# Designing a minibinder for a hemerythrin-like domain

How can a small protein cover a surface where greasy side chains lie among histidines and charged groups? That is the problem posed by this site on a hemerythrin-like domain-containing protein from leotiomyceta. It spans methionine-rich helices and a C-terminal tail, which a 70-residue minibinder meets with its helices 1 and 3 and nearby loops. All structures and effects here are a prediction model's expectations, and real binding may differ.

Target sequence: MPDIQGTTNEAAPTQAKKMTPAERRQYDHMAEHMDMFHNHFRQNWNEMYAACSANKRPGGISIRAFLNQAEEFCRMLTMHHTIEERHIFPVLAKKMPAFREELELLTHHKRIHEGIDKMEAYIAQCRSGETEFRMAELKNIMDSFGAVLWEHLDAEVAQLRAENMVKYWTLEEMRRMPM

Starting binder: QDDDFDWDWREAAEDVVEMFLDFLDDRGDDWDDGFREARERLEDILRDLEDNGTDFNFFDIMEFFFRVLR

In silico complex, binder last:
Amino acid sequence: MPDIQGTTNEAAPTQAKKMTPAERRQYDHMAEHMDMFHNHFRQNWNEMYAACSANKRPGGISIRAFLNQAEEFCRMLTMHHTIEERHIFPVLAKKMPAFREELELLTHHKRIHEGIDKMEAYIAQCRSGETEFRMAELKNIMDSFGAVLWEHLDAEVAQLRAENMVKYWTLEEMRRMPM
Amino acid sequence: QDDDFDWDWREAAEDVVEMFLDFLDDRGDDWDDGFREARERLEDILRDLEDNGTDFNFFDIMEFFFRVLR
Repeated sequence: MPDIQGTTNEAAPTQAKKMTPAERRQYDHMAEHMDMFHNHFRQNWNEMYAACSANKRPGGISIRAFLNQAEEFCRMLTMHHTIEERHIFPVLAKKMPAFREELELLTHHKRIHEGIDKMEAYIAQCRSGETEFRMAELKNIMDSFGAVLWEHLDAEVAQLRAENMVKYWTLEEMRRMPM
Repeated sequence: QDDDFDWDWREAAEDVVEMFLDFLDDRGDDWDDGFREARERLEDILRDLEDNGTDFNFFDIMEFFFRVLR
């Protein structure tokens, strides 16, 4: 009889056909961290997007400060994707087709980076005085890639959830990943 | 069960820490006490990685950095 509390007696006598709660936490560890990083981007995006939609800078900050916030978002997201492409995805691709084929995830990165390029170019034009900063224009640029960004942030984490990771990695292999 | 992949996470972590240090240095005038402290911590992490003595992992470094930047 399975013990009602008993998901964590580490010494299960059978092969792991089903995850214990402790094993599930180990398999979910990368997804939980990645989702935390993604929530940082969601929160920053939502703050900027709400400000643009209201046509009002949060807390009355200067245009320069708002542009700095927007530029930092772009730089952080670019760096995050660079780390993924350089150090995370190649490891996962050893066994996981979703990361080897790159059809969905790499396509998302490319489309997002096209949007980031437009956003950075607009910021630069505003700083140089080539154009006047307008919340509506920034919002239009964000609208051009926001749906792809959200789809990507969700899709990557879904691939990393325990239910999928268990198909490809042993617990020993999970322990050797950067966790 | 044998791992079929042996990845040098130390080298990857060093590269990431260097990217974070470059990111902080590229901000220019926006330094405050939090960024100075973060830079010192990242330099310590890099030194520990080079000495092969650290007990942290890749995602802990990323989490630390994201908390600094909010």

Each mutant is made from the best design so far and compared with it.

## The inner face of helix 1

M19->D changes a binder methionine that rests against the target's M79 and I83. Computed binding goes down sharply. The aspartate forms a salt bridge with target R86 and a hydrogen bond to H87, but leaves M79 and I83. The new polar bonds probably cannot repay the loss of nonpolar contact and the cost of drawing a charge out of water.

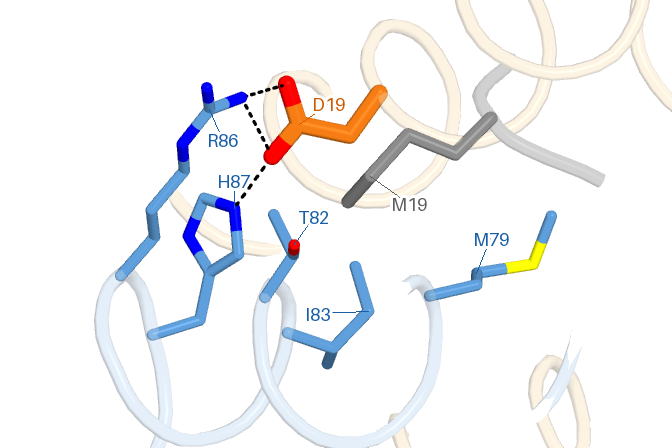
M19->D, with the old side chain in gray, the new one in orange, and target M79, T82, I83, R86 and H87 in blue. The close-ups each come from a single predicted structure, whose polar contacts are dashed; the text follows the consensus of the predictions, so the two can differ.

One turn along, F23->M replaces a ring lying against target R75, M76 and M79. This time computed binding goes down. Methionine reaches the same residues, although a backbone hydrogen bond to R75 disappears and binder W9 loses contacts with the target's tail. A flexible chain may cover this patch less well than a flat, rigid ring.

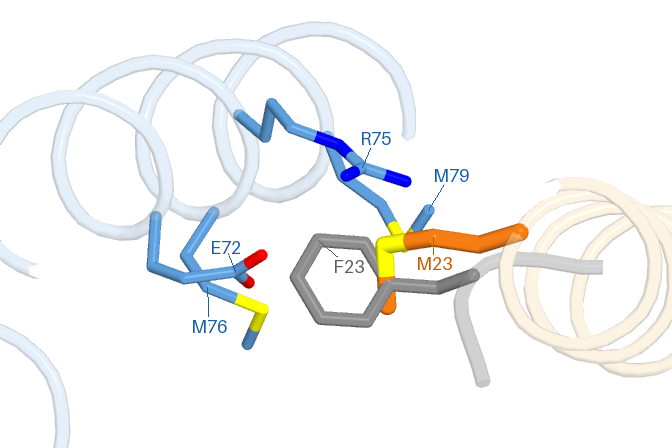
F23->M beside target E72, R75, M76 and M79.

## The N-terminal loop and the aromatic contacts

In the binder's N-terminal loop, D3->N removes the charge from an aspartate paired with target R176. Computed binding holds about level. The asparagine has no lasting partner, which suggests that the salt bridge is worth little, as is common for ion pairs exposed to water.

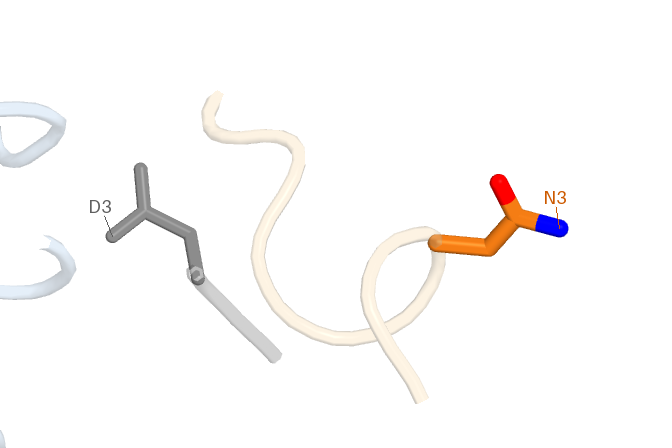
D3->N, with the old binder laid onto the new pose and no target residue near enough to draw.

F5->Y adds a hydroxyl to a loop phenylalanine that touches target V91. There is little change in computed binding. The tyrosine leans on target R176 instead, apparently trading one peripheral contact for another of similar value.

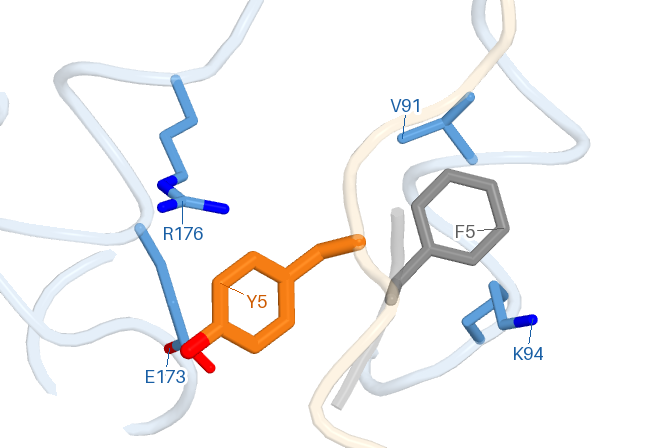
F5->Y with target V91, K94, E173 and R176.

On helix 3, F66->V shrinks a side chain nestled among target F37, H40, F41 and M76. Computed binding goes down. Valine still meets F37 and H40 but no longer reaches F41 or M76, so it probably leaves part of this pocket empty.

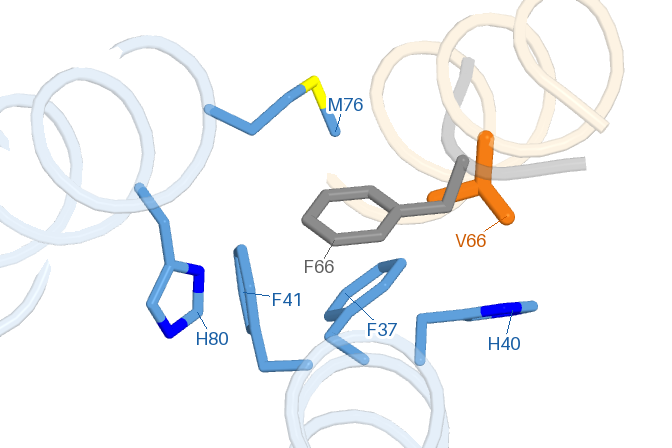
F66->V among target F37, H40, F41, M76 and H80.

Back in the loop, D2->G removes a side chain with no persistent target contact. The mutant's computed binding is essentially unchanged. Glycine finds no partner either, as fits a position outside the interface.

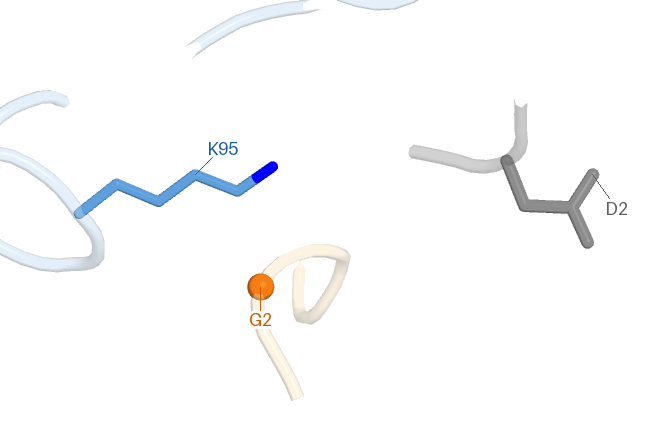
D2->G near target K95, with the old binder laid onto the new pose.

F5->I exchanges the ring that touches target V91 for a branched aliphatic group. Computed binding stays much the same. Isoleucine settles against target W169, suggesting that this loop can rest in several places with no strong preference.

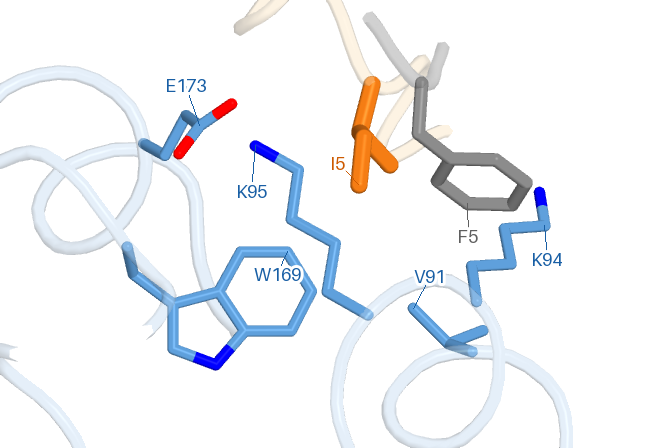
F5->I with target V91, K94, K95, W169 and E173.

F23->Y puts a hydroxyl on the helix 1 ring that covers target R75, M76 and M79. Computed binding is about the same, and the starting binder remains the best design so far. Tyrosine keeps R75 and M79 while giving up M76 and the backbone hydrogen bond. Since methionine keeps M76 and fares worse, the ring itself seems to matter more than either lost interaction.

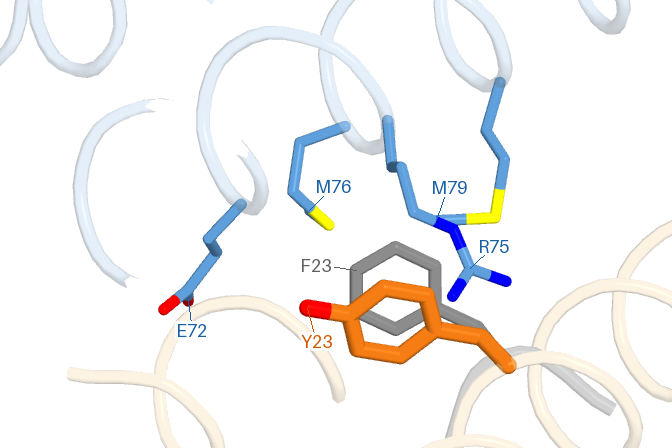
F23->Y beside target E72, R75, M76 and M79.

## Helix 3 against the target's helices

Near the binder's C-terminus, L69->M alters a leucine in contact with target M76. Computed binding goes up, and the mutation is carried forward. Methionine keeps M76 and also reaches target E72. Its longer, unbranched chain probably extends the packed surface by lying along the glutamate's carbon atoms.

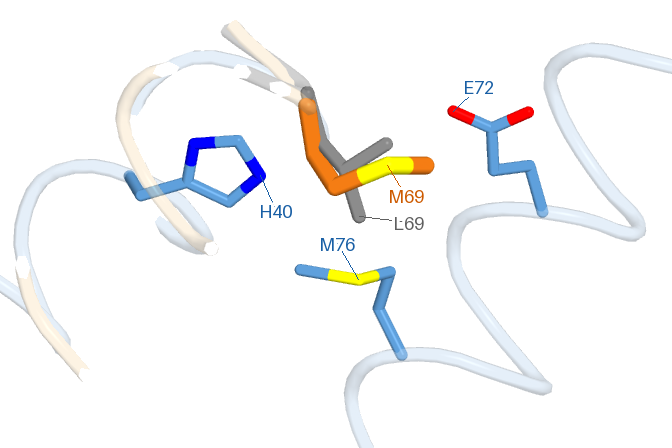
L69->M with target H40, E72 and M76.

With M69 in place, M62->E puts a charge where a binder methionine sits between target F37 and I83. Computed binding goes down a long way. Glutamate keeps F37 and hydrogen bonds to target H80, but loses I83, while binder N57 lets go of target M179. As at position 19, a new polar bond seems too little compensation for placing a carboxylate in greasy surroundings.

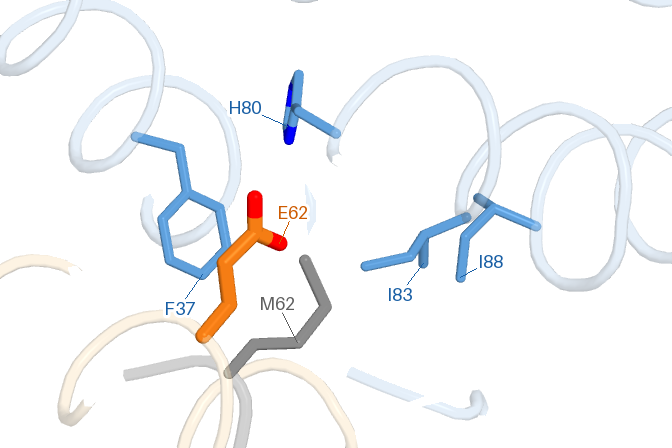
M62->E among target F37, H80, I83 and I88.

## Helix 1 and the charged rim

R27->M removes the binder arginine that forms a salt bridge with target E72. Computed binding hardly moves, and the mutation is not kept. Methionine only grazes target E72 and R75, so this ion pair, too, appears dispensable.

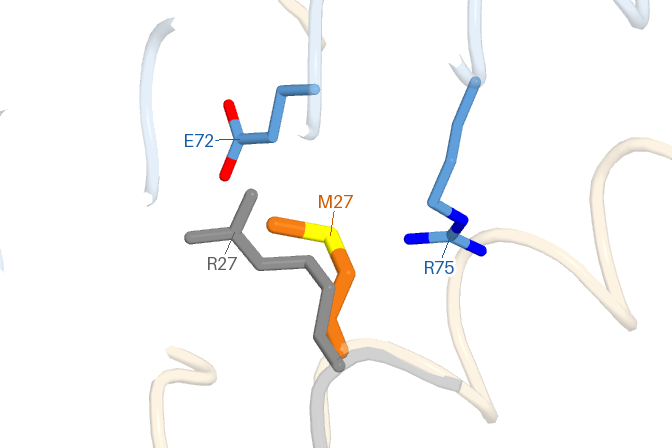
R27->M near target E72 and R75.

F23->V places a short, branched side chain where the ring spans target R75, M76 and M79. Here computed binding goes down steeply. Valine touches only R75 and loses both methionines. Being hydrophobic is apparently not enough without reach, and valine's low helix propensity may add to the cost.

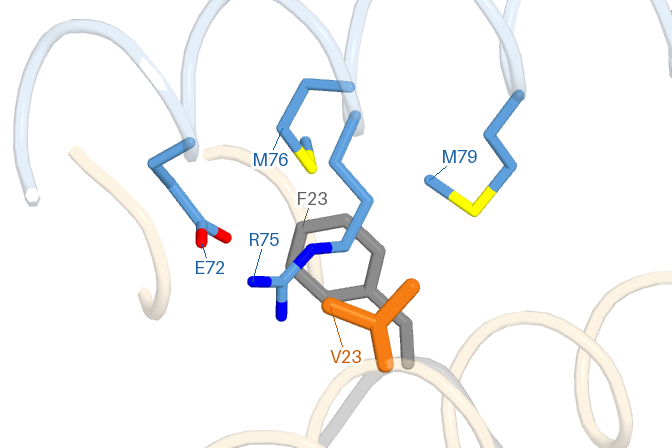
F23->V beside target E72, R75, M76 and M79.

D15->W replaces a binder aspartate that pairs with target R86 and hydrogen bonds to H87. Computed binding goes down. Tryptophan lies against both residues but makes neither polar bond. This part of the rim seems to reward matching charge and hydrogen bonding over bulk.

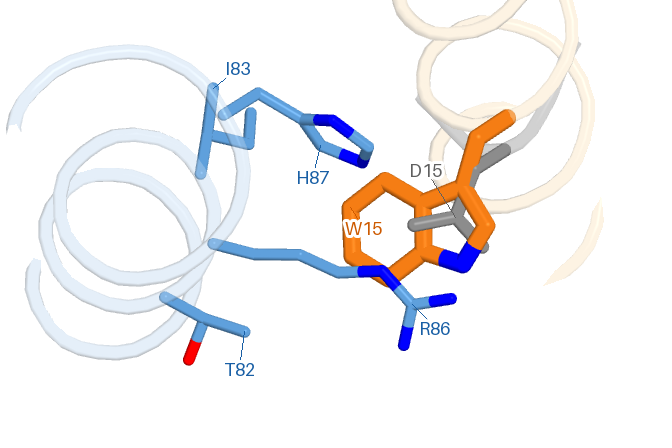
D15->W with target T82, I83, R86 and H87.

F23->D substitutes a small acid for the ring over target R75, M76 and M79. With this mutation, computed binding goes down. Aspartate forms a salt bridge with R75 and still touches M79, but M76 is lost and binder R27 sits close to the like-charged R75. The ion pair and the M79 contact may explain why it suffers less than valine.

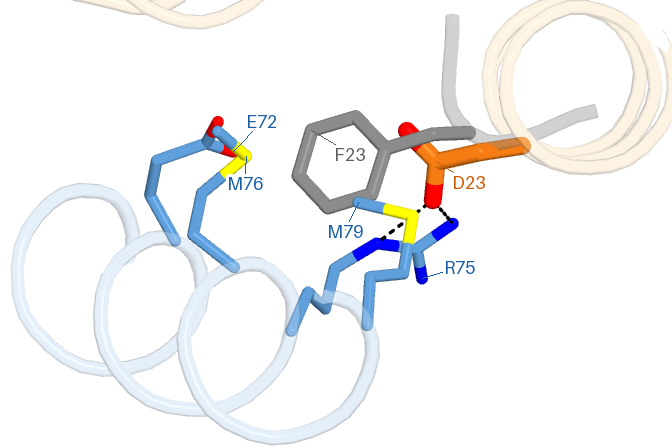
F23->D beside target E72, R75, M76 and M79.

F23->E offers a longer acid to the same patch of target R75, M76 and M79. Again computed binding goes down. Glutamate makes the same contacts as aspartate, with the same close approach of the arginines, and binder M69 loses target E72. Extra length apparently cannot replace a broad aromatic face, and F23 stays.

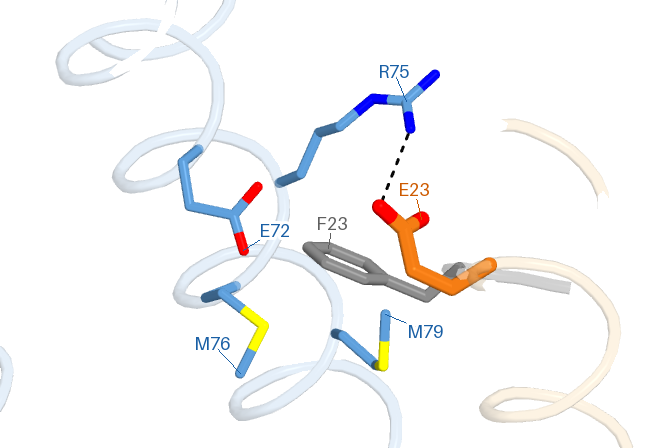
F23->E beside target E72, R75, M76 and M79.

## The start of helix 3

F58->L trims a binder ring that contacts target I83, H87, I88 and P178. Computed binding goes up, and the mutation is kept. Leucine gives up the contacts with the target's helix, forms a backbone-to-backbone hydrogen bond with P178 and rests against M179. The smaller side chain may let the target's tail settle more favorably against the binder, although the contacts alone do not show why the trade pays.

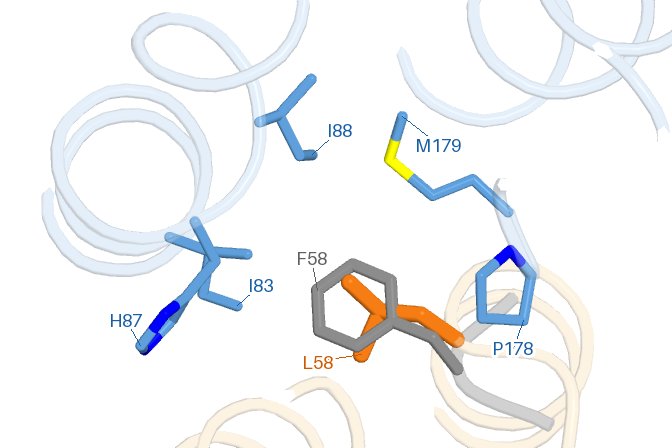
F58->L with target I83, H87, I88, P178 and M179.

## The whole interface

The best design overall carries F58->L/L69->M. Its computed binding is higher than that of the starting binder, and its interface is predicted with confidence.

Final binder: QDDDFDWDWREAAEDVVEMFLDFLDDRGDDWDDGFREARERLEDILRDLEDNGTDFNLFDIMEFFFRVMR

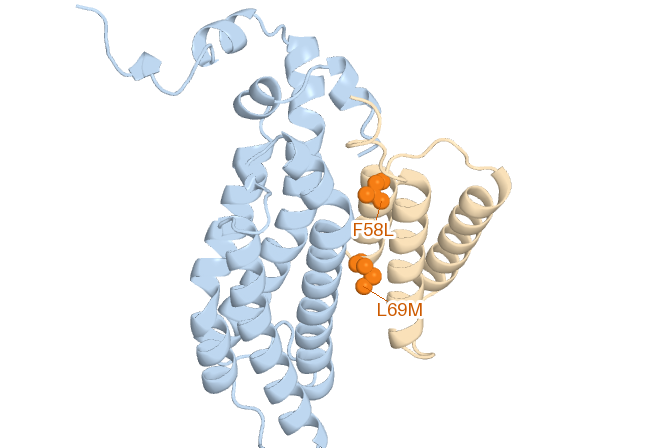
The final complex, with the target in pale blue, the binder in pale orange, and the side chains changed by F58->L/L69->M as orange spheres.

The predictions favor a nonpolar core over target F37, M76, M79 and I83. Binder positions 19 and 62 suit methionine, while position 66 prefers the reach of phenylalanine to valine. Position 23 does best with an aromatic ring, either phenylalanine or tyrosine, across target R75 and M79. Binder V16, F20, F59 and F65 also line this core, though no mutant tests them.

Toward the ends of helix 3, fit appears to count for more than size: the predictions prefer methionine at binder position 69, reaching target E72 and M76, and leucine at 58, beside the target's tail. On the rim they favor keeping binder D15 opposite target R86 and H87, whereas binder positions 2, 3, 5 and 27 tolerate the changes tried.

The changes to avoid, judged by predicted binding, are acids at binder positions 19, 23 and 62, even when they find a polar partner, and replacements that take away the rings at 23 and 66.